The target is the PtsGHI operon antiterminator from Bacillota.

Target sequence: MIEKITELFEIRSYNYYLSGQPLEKVAEESTLAVYSVIRPFNNNVVLAKDEKTKEEAVLVGKGIGFNVRPGDKVEETKIEKVFYFFDRDQFRQYETVVSRIDKRVIGVAEEIIAMACAEFKTPLNEHIHVALADHINFTLERLAGGLEINNPFLEEIKVLYPEDYELACKAARLIEERFDVKIPDGEKGFIAMHLHSARANREVSKTVKYASMINKMVEIIEGELGKKIERDGINYARLLVHLRFTLERIDKNIPIKNPLLSNIKKEFRGSYAIAKKLGDFIYERMGKRVPEDEIGYLALHIHRISFSIAGEQL

Starting minibinder sequence: SEKERINREMKQILQQILKDMREGKISTEKEIYDAFEYVVDALMNGEYNQEVRNLMFEIIKLVFKLER

A model of the two together, with the target as the first chain:
């Protein structure tokens, strides 16, 4: 029975309910083109011109940039991934980054992007080519200057975006190997935010805003309950997922129905009052009023977690 | 009909959950919380008749009685 309940719960994924999928492009089309090298970035990455369309592309593949010069024909068998720029402003920004930043940083950024595309089997928003390269360069400059990288939302990022965080750990190992540096955990969080933003087709600033709001909402709950919620525990992880889905539904104006609302208001009055305070906070930050049906569901989750953290005196 | 089938299947699942909770086959904190999460998720994402919704609320109330 327990495994049957678990299987049924997983079938009803919140991600399916709340997410649209980005438009996916099939990479196999790149095998039909002839490319000439514009500029190698490292042994595995080149900027190239598609000779048929005259469009620029970033090509990733083992050895694709080894001993090549501008004008050389790209060895087609080495092509593992092709990135075209469909937004002209994004390509101009990319050219600026290429002119300003060490080509080795750009090469590693593109290897990370290719790895992310392969592991997630999804295209990433074009802004990632500029944003990740610029971010990695900034990180390397700070580390060289002895500056500490602090990410106040690292634990939230690990819980909210675990797949992006795992990939960010792999990205960090690649950066460490190529540049002989140590990447602190806070920086892995920032890389995860960039990867998630590109995968979700949103700006990094919005990803940070959600993490910040969820952190504050947890503090409100803790203040009202008079108890701390362990940040490395299952109760925290489950609460964060529900808070994230609530914010996403409100942001997208997705209505829900709560046929138990009157029962919840009657039976869980204290938890409902706390949930209303979360609703007020969301209104202050997003300008969107949280419907009572949502408040009712939040109240259930708050009430459940109040039992889970009971047992310490305060 | 499809709606009748969906309600009948959900009713059977909820009745089994209730039975397992009452018999102690769902007894650990994780098991009880998983049952709670299942019911709340089903309530949020589906449209069920009053009989099924009553069972859902019974499970919710029982979750908190088992933790007393």
């Amino acid at each position: 029975m327990i495994e049957k309940i678990t299987e049924l719960f997983e079938i009803r994924s919140y991600n399916y309910y709340l997410s649209g999928q980005p438009l996916e492009k099939v990479a196999e089309e790149s095998t039909l083109a002839v490319y000439s090298v514009i500029r190698p970035f490292n042994n595995n990455v080149v900027l190239a011109k598609d000779e048929k369309t005259k469009e620029e592309a970033v090509l990733v593949g083992k050895g694709i940039g080894f001993n090549v010069r501008p004008g050389d024909k790209v060895e087609e068998t080495k092509i593992e991934k092709v990135f075209y720029f469909f937004d002209r402003d994004q390509f101009r920004q990319y050219e600026t980054v290429v002119s300003r930043i060490d080509k080795r940083v750009i090469g590693v950024a593109e290897e990370i992007i290719a790895m992310a595309c392969a592991e997630f089997k999804t295209p990433l928003n074009e802004h990632i080519h500029v944003a990740l390269a610029d971010h990695i360069n900034f990180t390397l400059e700070r580390l060289a200057g002895g500056l500490e990288i602090n990410n106040p939302f690292l634990e939230e990022i690990k819980v909210l975006y675990p797949e992006d965080y795992e990939l960010a750990c792999k990205a960090a190992r690649l950066i460490e190997e190529r540049f002989d540096v140590k990447i602190p955990d806070g920086e892995k969080g920032f890389i995860a935010m960039h990867l998630h933003s590109a995968r979700a087709n949103r700006e990094v600033s919005k990803t940070v805003k959600y993490a910040s709001m969820i952190n504050k909402m947890v503090e409100i709950i803790e203040g009202e309950l008079g108890k701390k919620i362990e940040r490395d525990g299952i109760n925290y992880a489950r609460l964060l997922v529900h808070l994230r889905f609530t914010l996403e539904r409100i942001d997208k104006n997705i209505p829900i129905k709560n046929p138990l609302l009157s029962n919840i208001k009657k039976e869980f009055r204290g938890s409902y009052a706390i949930a209303k305070k979360l609703g007020d906070f969301i209104y202050e930050r997003m300008g969107k009023r949280v419907p009572e049906d949502e408040i009712g569901y939040l109240a259930l989750h708050i009430h459940r977690i109040s039992f889970s953290i009971a047992g310490e005196q305060l | 009909s499809e709606k009748e089938r969906i309600n009948r299947e959900m009713k059977q699942i909820l009745q089994q959950i209730l039975k397992d909770m009452r018999e102690g086959k769902i007894s650990t904190e994780k098991e009880i919380y998983d049952a709670f999460e299942y019911v709340v998720d089903a309530l949020m994402n589906g449209e069920y008749n009053q009989e099924v919704r009553n069972l859902m609320f019974e499970i919710i109330k029982l979750v908190f009685k088992l933790e007393r």

All structures and changes in binding described here are computed from modelled interfaces, and none is measured.

The first mutant swaps binder Met44 to Val in helix 2, where the methionine lies against target Arg249 and Tyr297. With the swap introduced, the predicted affinity falls, and the starting sequence remains the working design. The mutant cannot be placed reliably on the target, so its contacts are unknown. A short, branched valine may be unable to reach the surface that the flexible methionine covers.

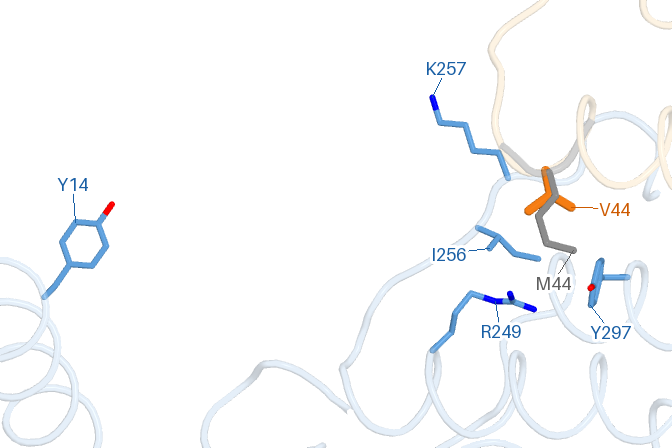
Binder Met44 to Val near target Arg249, Ile256 and Tyr297, with the old side chain in gray, the new one in orange and target residues in blue. These views use one predicted model apiece and draw its polar contacts as dashes; only those that persist from model to model count as bonds in the text.

The next swap, Met44 to Trp, replaces the same binder methionine beside target Arg249 and Tyr297 with a large aromatic residue. In the prediction, it seems strongly unfavorable to binding, and it is set aside. No dependable bound structure emerges. Since a smaller and a larger side chain both do worse, the site probably suits the slender, adaptable shape of methionine, and hydrophobicity alone is not enough.

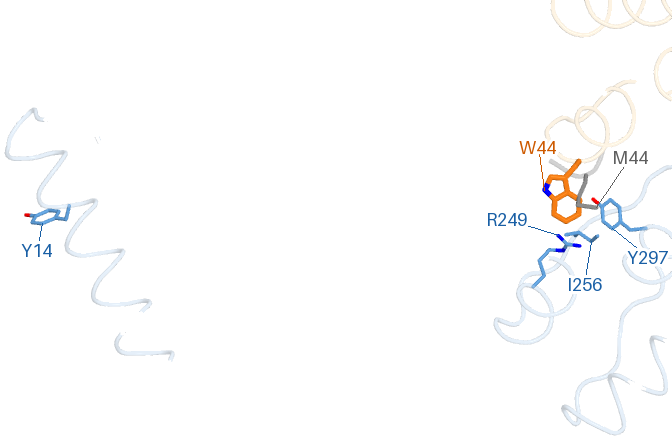
Binder Met44 to Trp, with target Tyr14, Arg249, Ile256 and Tyr297.

In binder helix 3, Phe57 to Thr replaces a ring that sits among target Leu260, Asn263, Glu267 and Phe268. This mutant looks like a step backward in predicted binding, so Phe57 stays. Its position on the target is uncertain, but a small, partly polar threonine presumably covers less of the nonpolar surface offered by the target's leucine and phenylalanine.

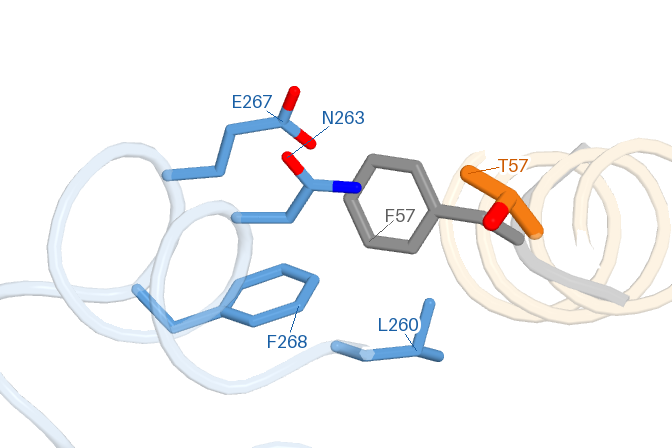
Binder Phe57 to Thr, with target Leu260, Asn263, Glu267 and Phe268.

Asp20 to Glu lengthens an acidic side chain in binder helix 1 that only grazes target Met1. Predicted binding stays about level, and the swap is not kept. The glutamate finds no lasting partner. Binder Gln16, Ile17 and Ile26 lose their contacts with target Met1, Ile5 and Ile2, respectively, while binder Met44 gains target Ile256. These shifts may offset each other, or the target's N-terminus may contribute little.

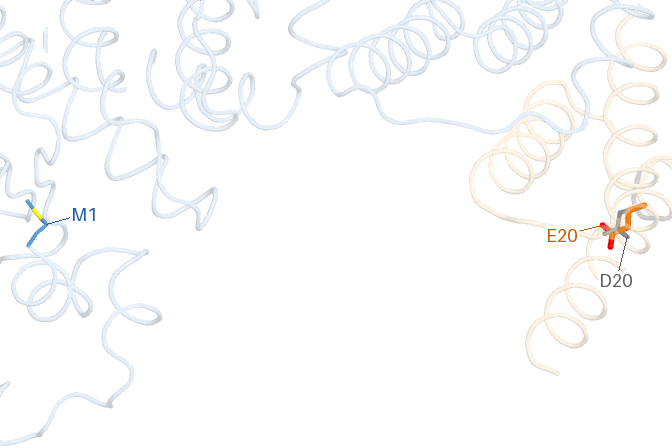
Binder Asp20 to Glu, with target Met1.

Phe57 to Ile puts an aliphatic side chain in place of the binder ring that meets target Leu260, Asn263, Glu267 and Phe268. The computed result is a probable impairment, and the working design is unchanged. The model gives no trustworthy arrangement for this complex. Isoleucine is fully nonpolar yet falls short as threonine does, which suggests that the size or flat shape of the ring matters.

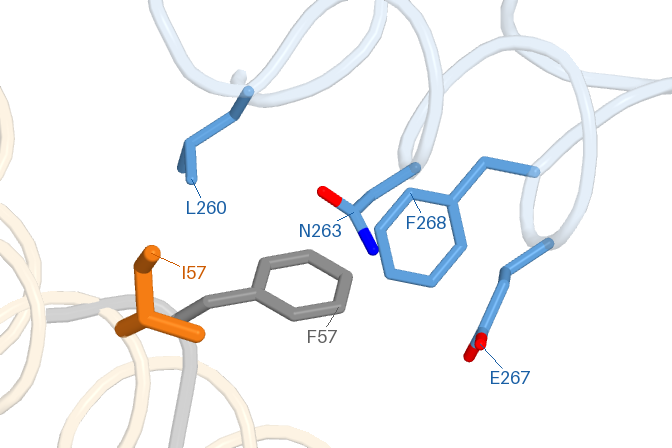
Binder Phe57 to Ile, with target Leu260, Asn263, Glu267 and Phe268.

One turn along binder helix 3, Ile60 to Val trims a side chain that rests on target Phe268 and Leu300. With this swap built in, the target is expected to find the binder a looser partner, so Ile60 is retained. The new contacts cannot be assigned with confidence. Valine is only one carbon smaller, so this nonpolar patch may need the full reach of isoleucine.

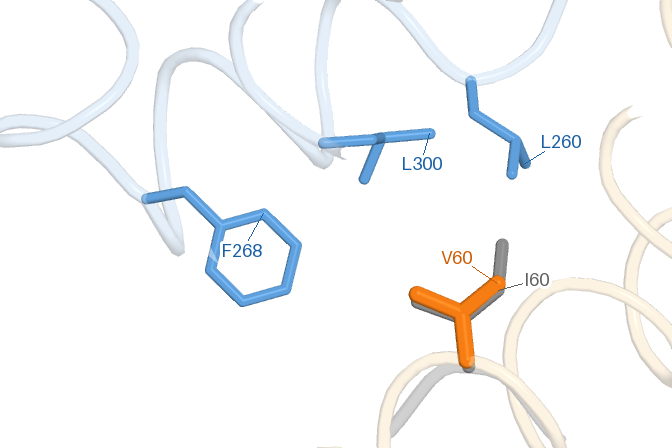
Binder Ile60 to Val, with target Leu260, Phe268 and Leu300.

Lys30 to Leu removes a positive charge from binder helix 2, at a position with no stable target contact. With leucine introduced, the predicted affinity holds roughly steady, and the swap is not carried forward. The leucine just brushes target Arg238, and binder Tyr38 loses its contact with target Leu8. So glancing a touch probably buries too little surface to help.

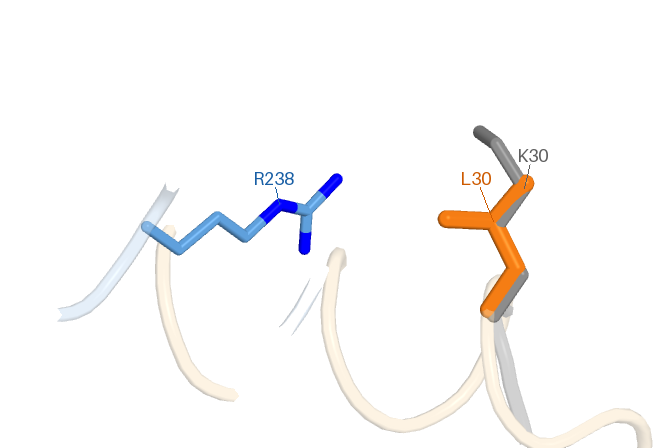
Binder Lys30 to Leu, with target Arg238.

Gly46 to Glu adds an acid to the loop between binder helices 2 and 3, where the glycine makes marginal contact with target Arg12. Placed in the working design, the swap seems inconsequential for predicted binding, and Gly46 stays. The glutamate forms no persistent contact with the target. An opposite charge nearby apparently offers little unless the side chains actually pair.

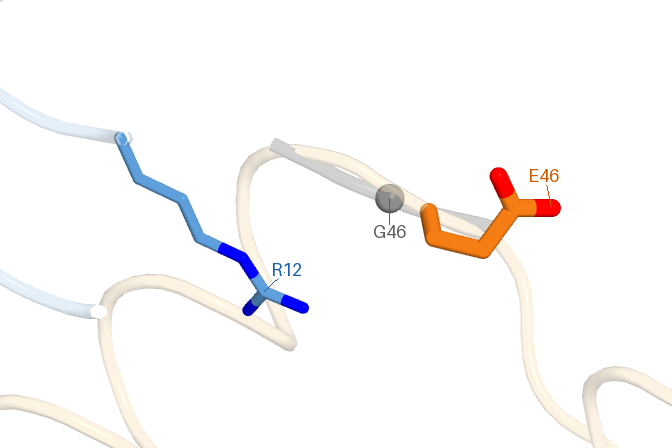
Binder Gly46 to Glu, with target Arg12.

Ile60 to Gly removes the binder side chain that lies on target Phe268 and Leu300. The mutant looks like a long step backward in computed binding and is discarded. No reliable binding geometry is found. The penalty exceeds that of valine, consistent with a greater loss of nonpolar packing, and the flexibility of glycine may also destabilize helix 3.

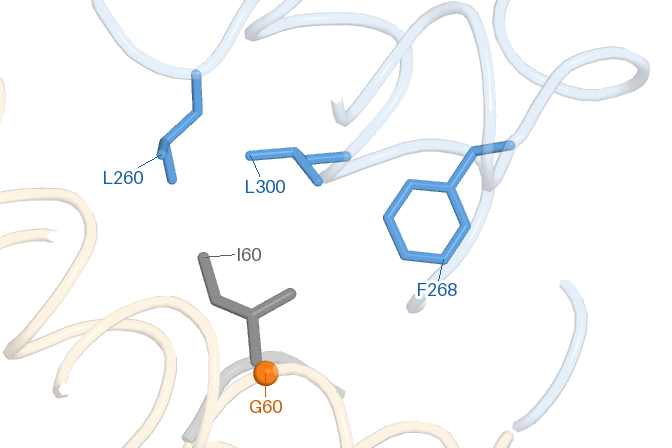
Binder Ile60 to Gly, laid onto the earlier design's pose, with target Leu260, Phe268 and Leu300.

In binder helix 2, Phe36 to Ile exchanges a ring that presses against target Leu300 and Arg304. Given this swap, predicted binding drops sharply, and Phe36 is kept. The mutant's placement is unresolved. A phenyl ring can cover both a leucine and the long stem of an arginine, and the shorter, branched isoleucine probably cannot span the same surface.

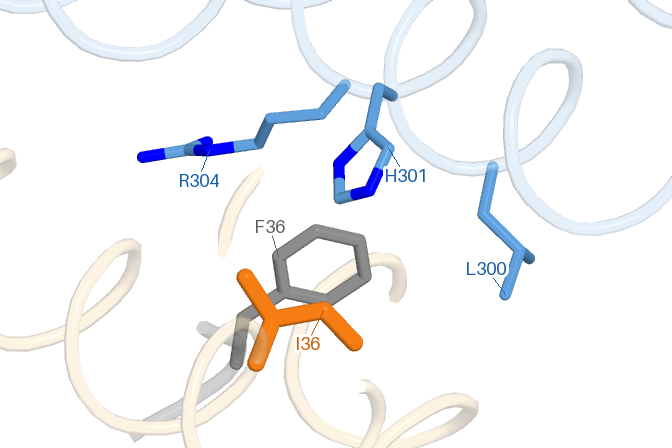
Binder Phe36 to Ile, with target Leu300, His301 and Arg304.

Near the end of binder helix 3, Glu67 to Leu replaces an acid that forms a salt bridge with target Arg304 and lies against target Phe307. The prediction is a probable improvement, and this mutant becomes the working design. Leu67 gives up the salt bridge but keeps the contact with the ring, and binder Gln16, Ile17 and Ile26 again let go of the target's N-terminus. A nonpolar partner likely suits target Phe307 well enough to outweigh the lost charge pair.

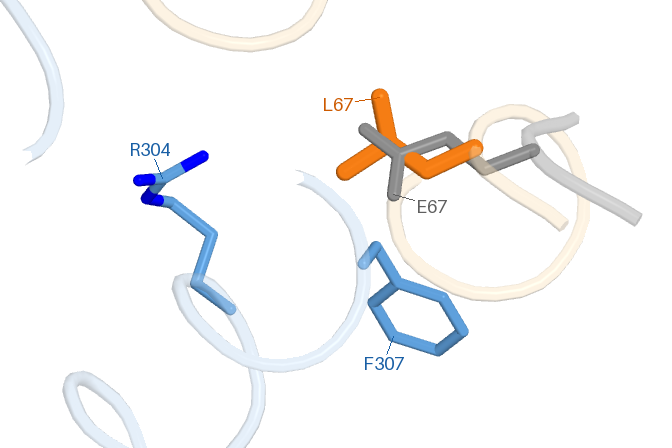
Binder Glu67 to Leu, with target Arg304 and Phe307.

Tyr33 to Asp places a small acid in binder helix 2, where the tyrosine of the working design touches target Asn235 and Arg304. The target is predicted to find this mutant a much tighter partner, and Asp33 joins Leu67 in the working design. The aspartate forms salt bridges with target Arg238 and Arg304 and also packs against the latter. Elsewhere, target Arg304 gains a salt bridge from binder Glu29 and packing from binder Leu67, while binder Met44 reaches target Ile256. The likely reason for the gain is that a compact negative charge complements the neighboring arginines better than a bulky, neutral ring.

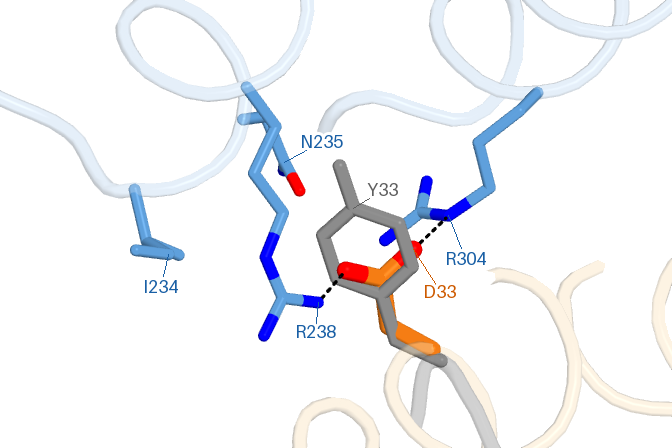
Binder Tyr33 to Asp, with target Ile234, Asn235, Arg238 and Arg304.

Phe57 to Gln sets a polar amide where the binder ring contacts target Leu260, Asn263, Glu267 and Phe268. With this swap, the computed affinity falls steeply, and the working design stands. Gln57 still touches target Leu260 and Asn263 and hydrogen bonds to the latter, but it loses Glu267 and Phe268. Binder Ile60 also parts from target Phe268, while binder Ile17 meets target Ile5 and binder Asp41 forms a salt bridge with target Arg12. The new interactions apparently cannot repay the packing lost around the target's phenylalanine.

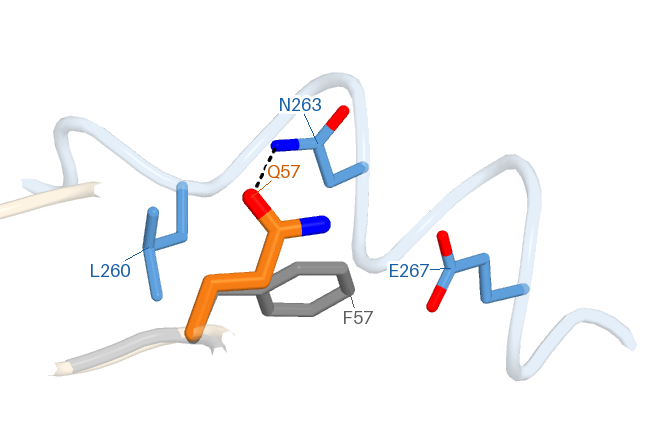
Binder Phe57 to Gln, with the old binder laid onto the new pose beside target Leu260, Asn263 and Glu267.

Leu67 to Ile changes only the branching of the binder side chain that rests on target Arg304 and Phe307. In the working design, the swap appears unfavorable to predicted binding, so Leu67 remains. Isoleucine touches the same residues, and the contacts do not explain the loss. Branching closer to the backbone may fit less snugly or suit the helix less well.

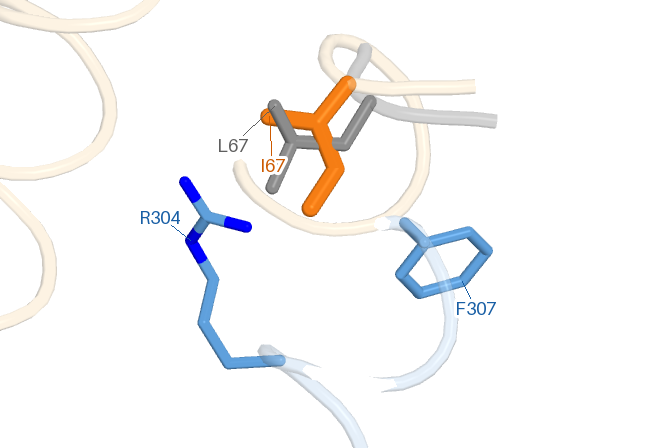
Binder Leu67 to Ile, with target Arg304 and Phe307.

Early in binder helix 3, Arg53 to Tyr replaces a side chain that leans on Pro259 in a target loop. This mutant looks like an improvement in modelled binding, and Tyr53 is carried forward with Asp33 and Leu67. The tyrosine lies on the same proline, and binder Leu43 gains a backbone hydrogen bond with target Tyr297. Aromatic rings often stack well on proline, so a better fit here, perhaps with a small settling of the nearby backbone, may account for the gain.

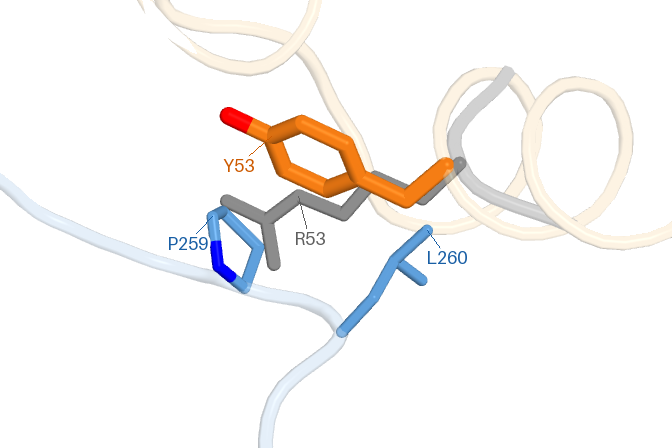
Binder Arg53 to Tyr, with target Pro259 and Leu260.

Phe57 to Gln is now made with binder Tyr53 one turn away, the phenylalanine still sitting among target Leu260, Asn263, Glu267 and Phe268. Predicted binding drops heavily, and the swap is rejected. As before, glutamine keeps target Leu260 and Asn263, adds a hydrogen bond to the asparagine and loses the other contacts. Binder Ile60 holds on to target Phe268 this time, which suggests that the missing ring is itself the main cost.

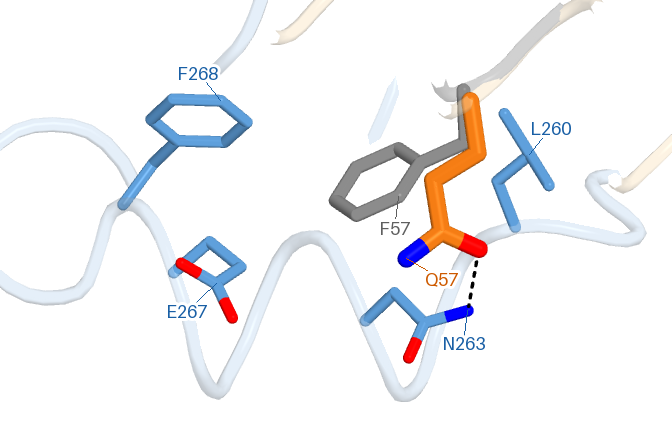
Binder Phe57 to Gln, with target Leu260, Asn263, Glu267 and Phe268.

Arg5 to Glu reverses a charge in binder helix 1, at a residue that has no consistent contact with the target. The computed outcome is probably a wash, and Arg5 is retained. The glutamate does not engage the target either, so this position is likely too remote for its charge to matter much.

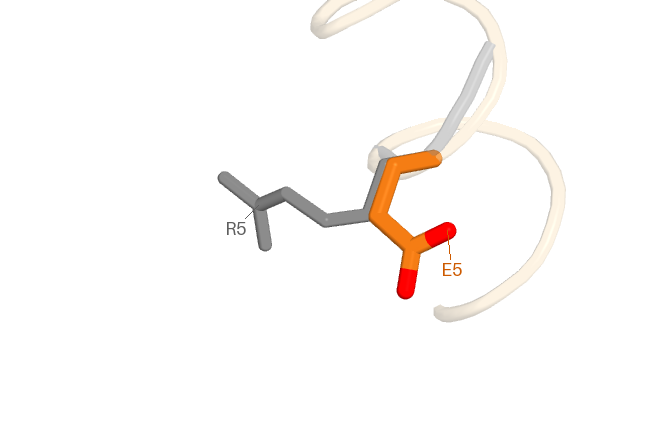
Binder Arg5 to Glu, with the old binder laid onto the new pose and no target residue near enough to draw.

The best design of the series combines Tyr33 to Asp, Arg53 to Tyr and Glu67 to Leu. It is predicted to bind far better than the starting minibinder, and its interface is modelled with confidence.

Final minibinder sequence: SEKERINREMKQILQQILKDMREGKISTEKEIDDAFEYVVDALMNGEYNQEVYNLMFEIIKLVFKLLR

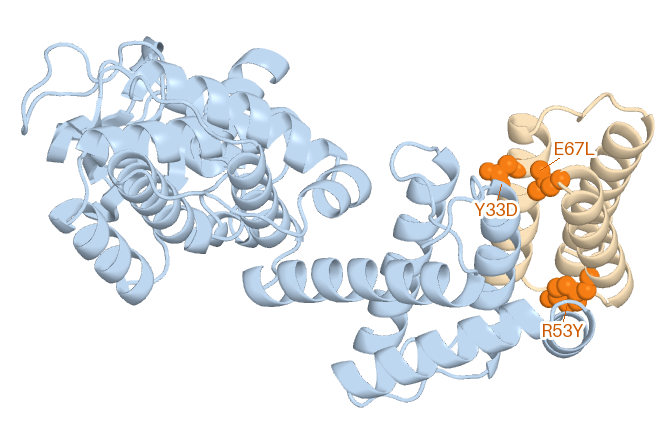
The final complex, with the target in pale blue, the binder in pale orange and the side chains that differ from the start as orange spheres.

The predictions favor a binder that presents well-fitted nonpolar side chains from helices 2 and 3. Binder Phe36 covers target Leu300 and Arg304, binder Phe57 and Ile60 gather around target Phe268, and the flexible binder Met44 lies along target Arg249, Ile256 and Tyr297. Toward the ends of helix 3, tyrosine is preferred at position 53 against target Pro259, and leucine at position 67 against target Phe307. Binder Val40, Leu43 and Phe64 also belong to this surface, although no mutant tests them.

Beside that surface, the predictions favor negative charge facing target Arg238 and Arg304. Binder Asp33, which pairs with both, gives the largest computed gain, and binder Glu29 and Asp34 form neighboring salt bridges. Even so, position 67 does better with leucine than with a salt-bridging glutamate.

The swaps to avoid, by these predictions, are those that remove the ring at binder position 36 or 57 (even in exchange for a hydrogen bond), shorten Ile60, put valine or tryptophan at 44, or put isoleucine at 67. The swaps tried at binder positions 5, 20, 30 and 46, which touch the target weakly or not at all, leave expected binding about the same.